Biochemist: The target is limonene-1,2-epoxide hydrolase: MSANVGRKQAGKEHRGNETAQAVALVREFFEATVATPEGFWNSFHAYFNDGTIWENVGLAQTIGPEEATNFARAFPVQFHHMRIEDLVLSGEGNRIHAERVDHFCRQDGTIILTVRALGVIEIEGGKIARWRDYFDTAGFLAAIGQQAG

The starting antibody Fv is: VH: DVQLQESGPSLVKPSQTLSLTCSVTGDSFANEAWSWIRKFPGNRLEYMGYVDIDEYALYNPSLKSRISITRDTSKNQYYLDLNSVTTEDTATYYCANLSGVYWGQGTLVTVSA VL: DIVLTQSPATLSVTPGNSVSLSCRASQSVGLLLHWYQQKSHESPRLLIKFADQLSSGIPSRFSGSGSGTDFTLSINSVETEDFGMYFCQQVGKFPWTFGGGTKLEIK

Backbone model:
Amino acid sequence: MSANVGRKQAGKEHRGNETAQAVALVREFFEATVATPEGFWNSFHAYFNDGTIWENVGLAQTIGPEEATNFARAFPVQFHHMRIEDLVLSGEGNRIHAERVDHFCRQDGTIILTVRALGVIEIEGGKIARWRDYFDTAGFLAAIGQQAG
Amino acid sequence: DVQLQESGPSLVKPSQTLSLTCSVTGDSFANEAWSWIRKFPGNRLEYMGYVDIDEYALYNPSLKSRISITRDTSKNQYYLDLNSVTTEDTATYYCANLSGVYWGQGTLVTVSA
Amino acid sequence: DIVLTQSPATLSVTPGNSVSLSCRASQSVGLLLHWYQQKSHESPRLLIKFADQLSSGIPSRFSGSGSGTDFTLSINSVETEDFGMYFCQQVGKFPWTFGGGTKLEIK
């Protein structure tokens, strides 16, 4: 009787620890993206492996931190820093969902662009292995096109 | 109204460095990253690279060992240096903003002995 | 590098008729494709950004469509000022690349 209960509790606690560690890593990642003006792309180098797939669903896909950095920096709308609002993390094991509102800001804090996104983030070996962001890509491109002229 | 003007030599000898300047004038600097693009004889266009507001530059890998793109924001000038040129670098060189809305008129550079 | 193949290489048209120009990418670029016009002795002029967004000041007879690997530039009722070269450019994966161009000429 107690051996079976103990085995189930140990398995449950292990999975709980795995989920808690993954959530903490993802929170740390998003906090890093807004900690400094350079944080958005510097976080790719700290939290991605060379094989990490970042998919902006319906728009583009990158592999590794260098491609992710180049993609993020090459948008025609130049911004100073990011802010993230209403971050909600949930999930199980190594698969975490991240709902948030991303603001891209000028130096004076004026919001240039706002993106409401739902991300699915998979963690392997203490790093992000895959990140899929779902958002209104048509609205995003329209907003960027207006800003670029 | 934004205007871009390329300037520099029209003739460069093989093995020398090609150096061009893009001067930007007008009311707006809405696009803060600036590109160099070249058009070869036969209408082939090649994106060479850009420099952004943080002076971060990204170069076409085909040119990485030879190219430098820099900026002097106080002068609104952007520079291309291409080292060790050959006759295959003969092209019309354009500066443009990153979005491609504003282009200079282009400058033909011939590499010839 | 992503290769963009434009077809046809040359398109002869009588003013007033409509045309479509094709750009095919060697791998998906999503919506991250631009179209430029370049007339003789002029700089490239941005017509369409992000597959289907008309650039400021461009006549509404120009339109773009497509996604992924297959893109189309359409010109409804070609005018004499439209003759020249047309290039597509992908901005999905660096290095960004251009197509070989389609020459639009008078028939």
């Amino acid at each position: 009787m107690s051996a079976n209960v103990g085995r189930k509790q140990a398995g449950k606690e292990h999975r709980g620890n795995e989920t808690a560690q993954a959530v903490a890593l993802v929170r740390e990642f998003f906090e890093a993206t807004v900690a400094t003006p350079e944080g958005f792309w510097n976080s790719f180098h700290a939290y991605f492996n060379d094989g990490t797939i970042w998919e902006n669903v319906g728009l583009a896909q990158t592999i590794g931190p260098e491609e992710a950095t180049n993609f993020a920096r090459a948008f025609p709308v130049q911004f100073h820093h990011m802010r993230i609002e209403d971050l909600v993390l949930s999930g199980e094991g190594n698969r975490i969902h991240a709902e948030r509102v991303d603001h891209f800001c000028r130096q004076d804090g004026t919001i240039i662009l706002t993106v409401r996104a739902l991300g699915v983030i998979e963690i392997e070996g203490g790093k992000i292995a895959r990140w899929r962001d779902y958002f209104d890509t048509a609205g995003f491109l329209a907003a960027i096109g207006q800003q670029a002229g | 109204d934004v205007q871009l003007q390329e300037s520099g030599p029209s003739l460069v000898k093989p093995s020398q460095t090609l150096s061009l300047t893009c001067s930007v004038t007008g009311d707006s600097f809405a696009n803060e990253a600036w590109s160099w693009i070249r058009k070869f004889p036969g209408n082939r266009l090649e994106y060479m690279g850009y420099v952004d507001i943080d002076e971060y530059a990204l170069y076409n890998p085909s040119l990485k060992s030879r190219i430098s793109i820099t900026r002097d924001t106080s002068k609104n000038q952007y520079y291309l240096d291409l080292n060790s040129v050959t006759t295959e670098d003969t092209a019309t060189y354009y500066c443009a903003n990153l979005s491609g809305v504003y282009w200079g008129q282009g400058t033909l550079v011939t590499v010839s002995a | 590098d992503i290769v963009l193949t434009q077809s046809p290489a040359t398109l002869s048209v009588t003013p007033g008729n409509s045309v479509s120009l094709s750009c095919r990418a060697s791998q998906s670029v999503g919506l991250l494709l631009h179209w430029y016009q370049q007339k003789s002795h002029e700089s490239p002029r941005l017509l369409i950004k992000f597959a289907d967004q008309l650039s400021s000041g461009i006549p509404s007879r120009f339109s773009g469509s497509g996604s992924g690997t297959d893109f189309t530039l359409s010109i409804n009722s070609v005018e004499t000022e439209d003759f020249g070269m047309y290039f597509c450019q992908q901005v999905g994966k660096f290095p960004w690349t251009f197509g070989g161009g389609t020459k639009l000429e008078i028939k």

Structural biologist: All the structures and binding effects here come from computation, not measurement.

Biochemist: Numbering each chain sequentially, with H: for heavy, L: for light and no prefix for the target, what does L:L32G do?

Structural biologist: In CDR-L1, L:L32 rests against L59. Predicted binding is far weaker with glycine, and the variant has no reliable placement. Removing the side chain probably costs an important hydrophobic contact.

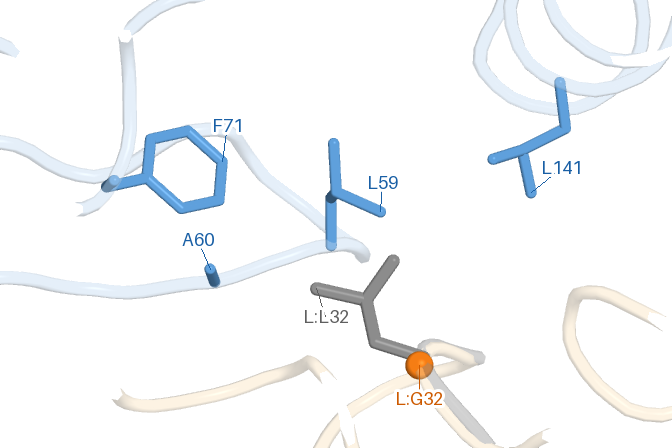
L:L32G, with the old side chain gray, the new residue orange, and target residues L59, A60, F71 and L141 blue. Dashes in these pictures mark polar contacts in a single prediction; only those that persist from model to model count as bonds in the text.

Biochemist: What about H:N31T?

Structural biologist: This CDR-H1 asparagine has no consistent target contact, yet threonine is predicted to weaken binding. It grazes Q78, while the H:D54 salt bridge to R73 and the L:K49 hydrogen bond to G149 disappear. Its branched side chain may shift the fit.

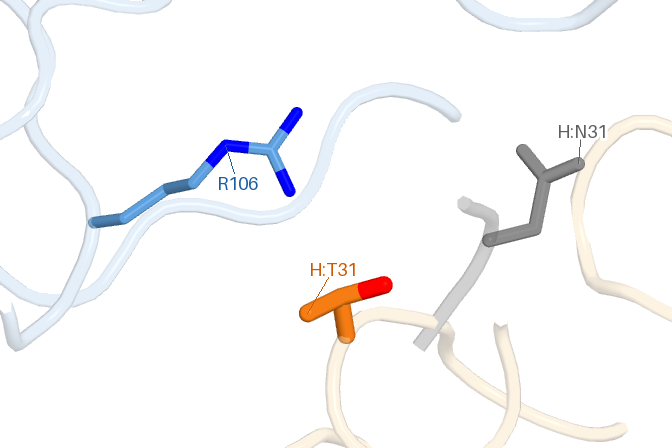
H:N31T near R106, with the earlier binder superimposed on the new pose.

Biochemist: And L:F50T?

Structural biologist: The CDR-L2 ring lies against L141 and I144 on a target helix. The mutation is predicted to weaken binding greatly, leaving the pose uncertain. Threonine is probably too small and polar to cover that hydrophobic patch.

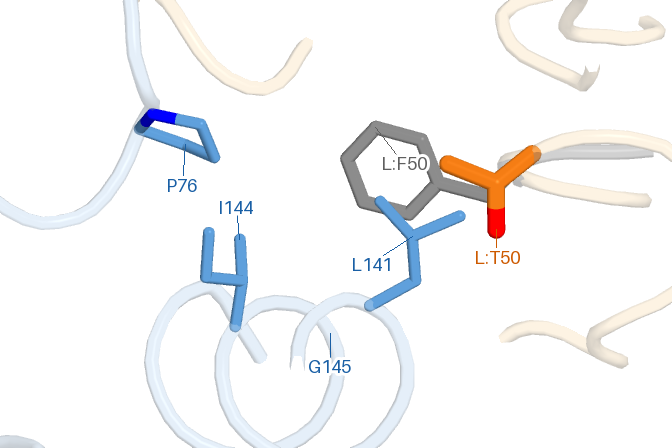
L:F50T superimposed on the earlier pose, with P76, L141, I144 and G145.

Biochemist: What happens with H:S99L?

Structural biologist: The CDR-H3 serine only brushes P76 and A148. Predicted binding is stronger with leucine, so this variant replaces the starting design as the template. Leucine nestles against both residues, and that nonpolar contact apparently outweighs losing the H:D54 salt bridge.

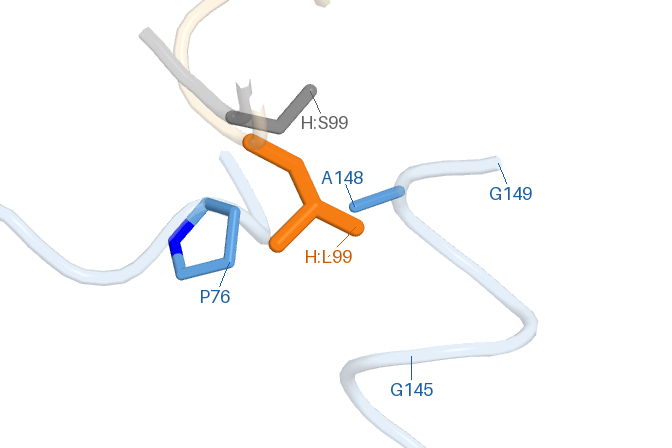
H:S99L with P76, G145, A148 and G149.

Biochemist: How does H:A33K fare?

Structural biologist: This CDR-H1 alanine sits against Q78. Lysine is predicted to strengthen binding and joins the template. It hydrogen-bonds to the backbone of R73 and F75, probably helping by bringing an amine within reach of their carbonyls. The H:D54 bridge also returns, L:F50 meets G145, and L:K49 settles against G149 as H:V101 leaves it.

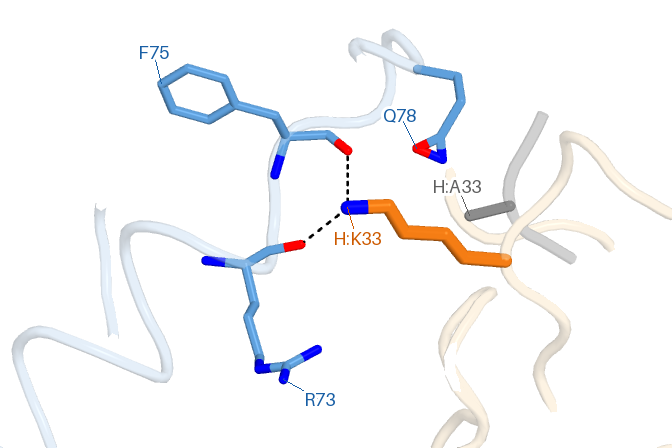
H:A33K with R73, F75 and Q78.

Biochemist: What about H:I53Q?

Structural biologist: In CDR-H2, H:I53 leans on Q78. With glutamine, predicted binding is weaker. It merely skims F79, and the H:D54 bridge is lost. Isoleucine's compact, nonpolar shape may fit this target loop better.

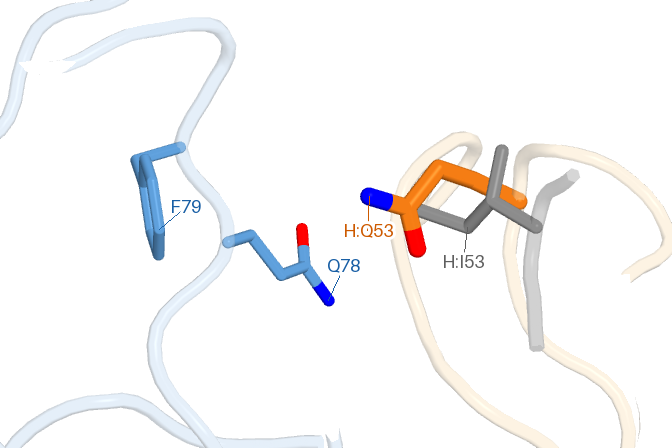
H:I53Q with Q78 and F79.

Biochemist: And H:L98M?

Structural biologist: This CDR-H3 leucine contacts A74. Predicted binding is essentially unchanged, so the template keeps leucine. Methionine reaches P76 as well as A74, but its flexibility may offset the added contact.

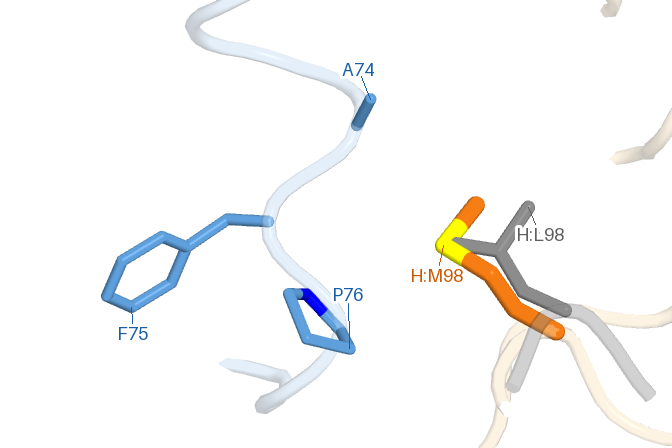
H:L98M with A74, F75 and P76.

Biochemist: What does H:L99Y do?

Structural biologist: It replaces the leucine lying against P76 and A148, and is predicted to weaken binding. Tyrosine keeps both contacts, touches F75 and hydrogen-bonds to its backbone, while L:K49 stops resting on G149. The contacts don't clearly explain the result, though the ring may be too bulky here.

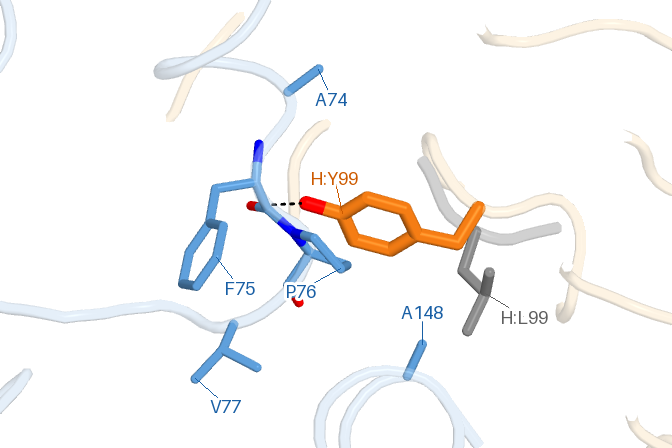
H:L99Y with A74, F75, P76, V77 and A148.

Biochemist: How about H:N31S?

Structural biologist: In the current template, H:N31 lightly touches Q78. Predicted binding stays about level, and asparagine remains. Serine makes the same glancing contact, although H:L99 slips off P76. Being unbranched, it may fit more easily than threonine.

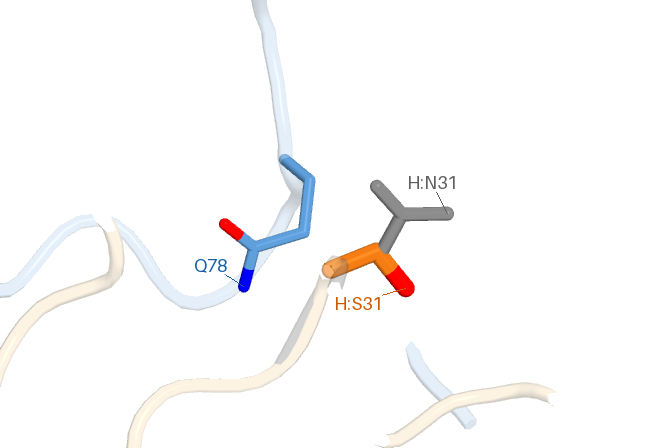
H:N31S beside Q78.

Biochemist: And L:S55Y?

Structural biologist: This CDR-L2 serine just reaches G149, the target's last residue. Predicted binding is weaker with tyrosine. The ring presses on G149 while L:K49 loses its packing there, so it may displace a more useful contact.

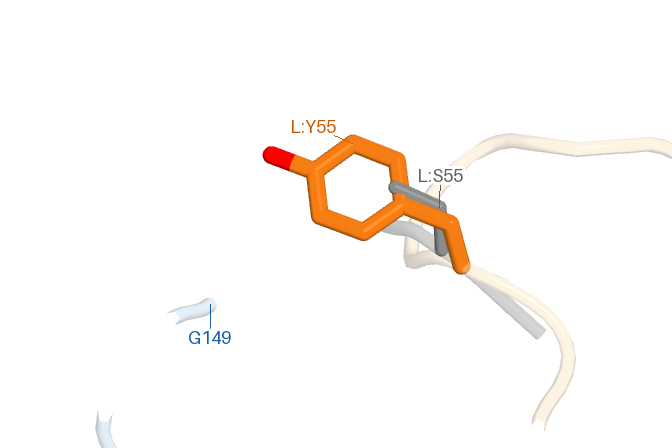
L:S55Y beside G149.

Biochemist: What happens with H:D54E?

Structural biologist: The CDR-H2 aspartate forms a salt bridge with R73. Glutamate is predicted to weaken binding. The bridge is gone, the carboxylate lies near the similarly charged E38, and L:K49 loses its packing on G149. One extra methylene seems to exchange attraction for repulsion.

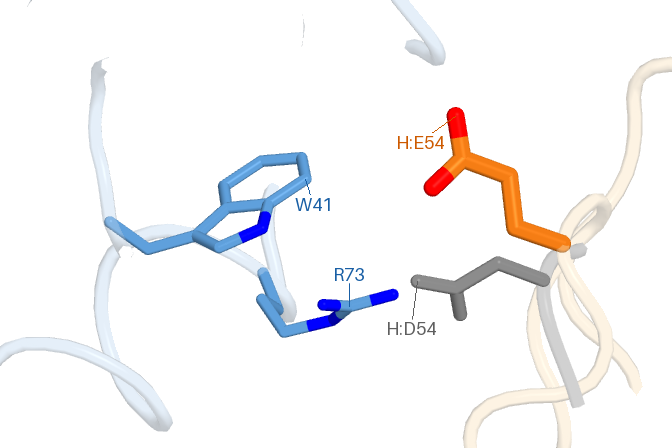
H:D54E with W41 and R73.

Biochemist: What about L:G30Y?

Structural biologist: The CDR-L1 glycine scarcely meets G58 and L59. Here predicted binding is stronger, and the variant becomes the template. Tyrosine lies across G58, L59 and A60, probably covering surface that glycine leaves exposed.

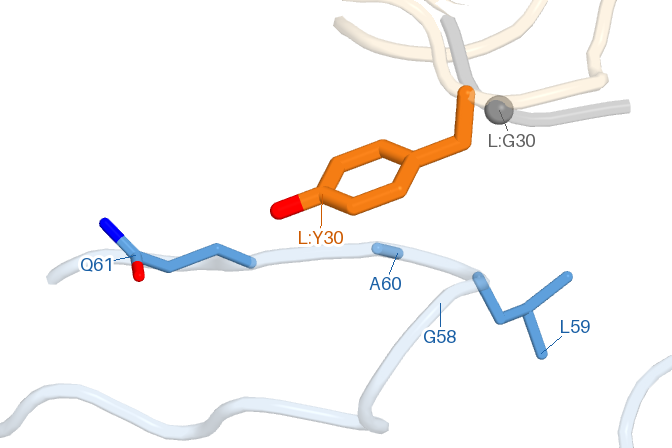
L:G30Y with G58, L59, A60 and Q61.

Biochemist: How does H:D52P fare?

Structural biologist: H:D52 is the other CDR-H2 aspartate paired with R73. Proline makes predicted binding much weaker. It only grazes R73 and Q78. New hydrogen bonds, from H:Y50 to the R73 and A74 backbone and from the H:Y56 backbone to R73, apparently cannot replace the salt bridge. Proline may also distort the loop.

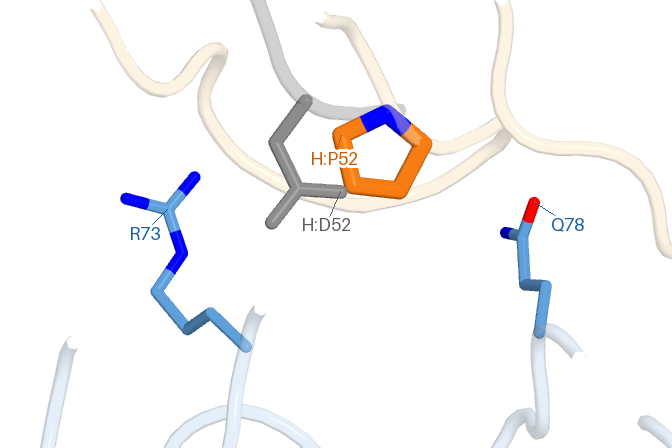
H:D52P with R73 and Q78.

Biochemist: And H:K33Y?

Structural biologist: The lysine bonds to the backbone of both R73 and F75. Tyrosine is predicted to weaken binding sharply. It keeps a hydrogen bond to R73 and rests against R73 and Q78, but loses F75. A rigid ring bearing a hydroxyl probably cannot serve both carbonyls as the flexible, charged lysine does.

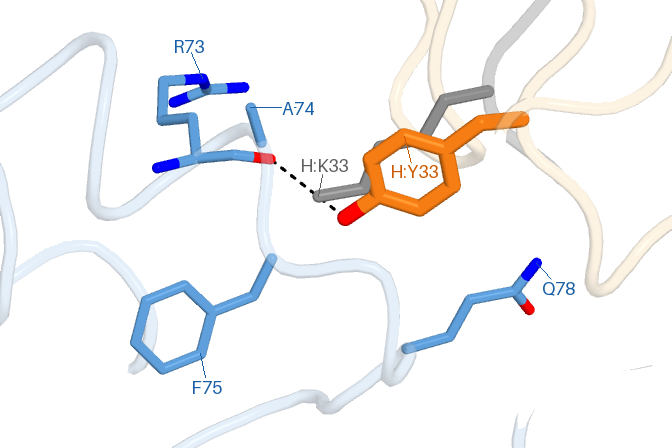
H:K33Y with R73, A74, F75 and Q78.

Biochemist: What does H:E32Y do?

Structural biologist: This CDR-H1 glutamate has only marginal contact with Q78. Predicted binding hardly moves, and the template stands. Tyrosine is equally peripheral, which likely explains the tolerance. Hydrogen bonds form from H:D52 to Q78 and from H:Y56 to N70, while one between the H:N31 backbone and Q78 breaks.

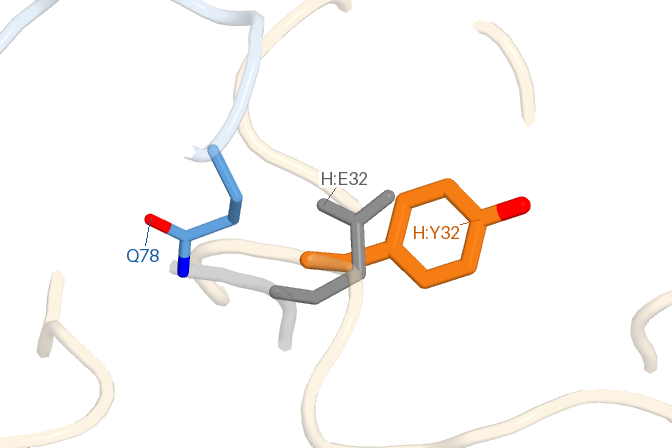
H:E32Y beside Q78.

Biochemist: How about L:Y30R?

Structural biologist: The tyrosine covers G58, L59 and A60. With arginine, predicted binding is weaker. It keeps G58 and L59 and forms a salt bridge with E55, and H:Y56 hydrogen-bonds to N70, but the A60 contact goes. The ring's broad coverage seems worth more than the new charge pair.

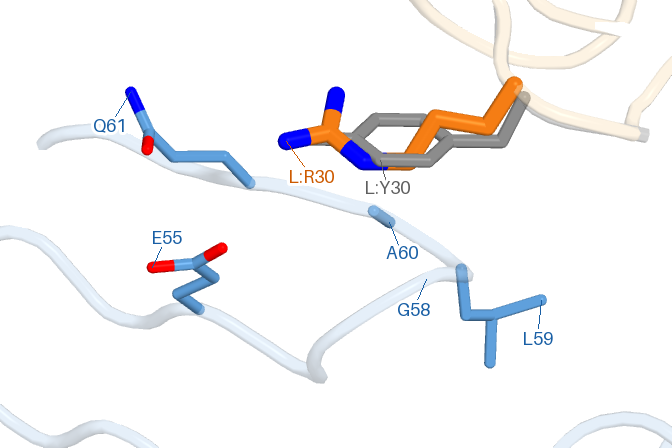
L:Y30R with E55, G58, L59, A60 and Q61.

Biochemist: Which design is best overall?

Structural biologist: The template carrying H:S99L, H:A33K and L:G30Y. Its predicted binding is far stronger than the starting design's, and its interface is modelled with confidence. Its sequence is: VH: DVQLQESGPSLVKPSQTLSLTCSVTGDSFANEKWSWIRKFPGNRLEYMGYVDIDEYALYNPSLKSRISITRDTSKNQYYLDLNSVTTEDTATYYCANLLGVYWGQGTLVTVSA VL: DIVLTQSPATLSVTPGNSVSLSCRASQSVYLLLHWYQQKSHESPRLLIKFADQLSSGIPSRFSGSGSGTDFTLSINSVETEDFGMYFCQQVGKFPWTFGGGTKLEIK

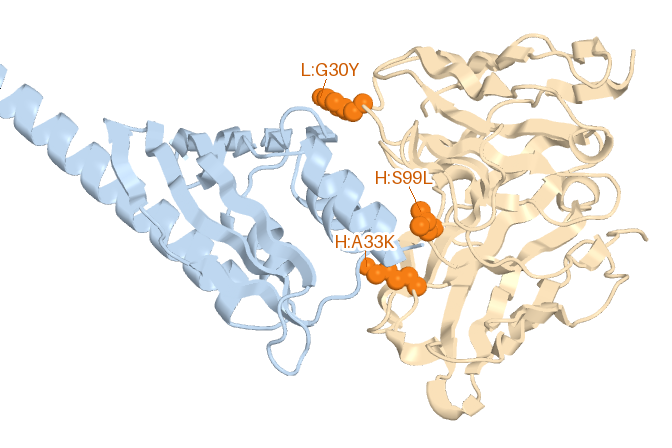
The final complex, with the target pale blue, the binder pale orange and the mutated side chains as orange spheres.

Biochemist: What does this target want from a binder?

Structural biologist: Around R73, the predictions favor precisely placed charges: aspartates at H:52 and H:54 for its side chain, and lysine at H:33 for the backbone of R73 and F75. Nearby they favor aliphatic residues, with isoleucine at H:53 against Q78, leucine or methionine at H:98 against A74, and leucine at H:99 against A148.

On the light chain they favor hydrophobic coverage, with L:Y30 and L:L32 around L59, and L:F50 on L141 and I144. The model also pairs L:K93 with E67 and bonds L:K49 to the backbone of G145 and G149, though no variant changes either lysine.

The predictions argue against shrinking L:L32 or L:F50, putting proline at H:52, lengthening H:D54, or placing threonine at H:31, glutamine at H:53 or arginine at L:30. Extra contacts alone are no guarantee: tyrosine suits L:30, but weakens predicted binding at H:33, H:99 and L:55.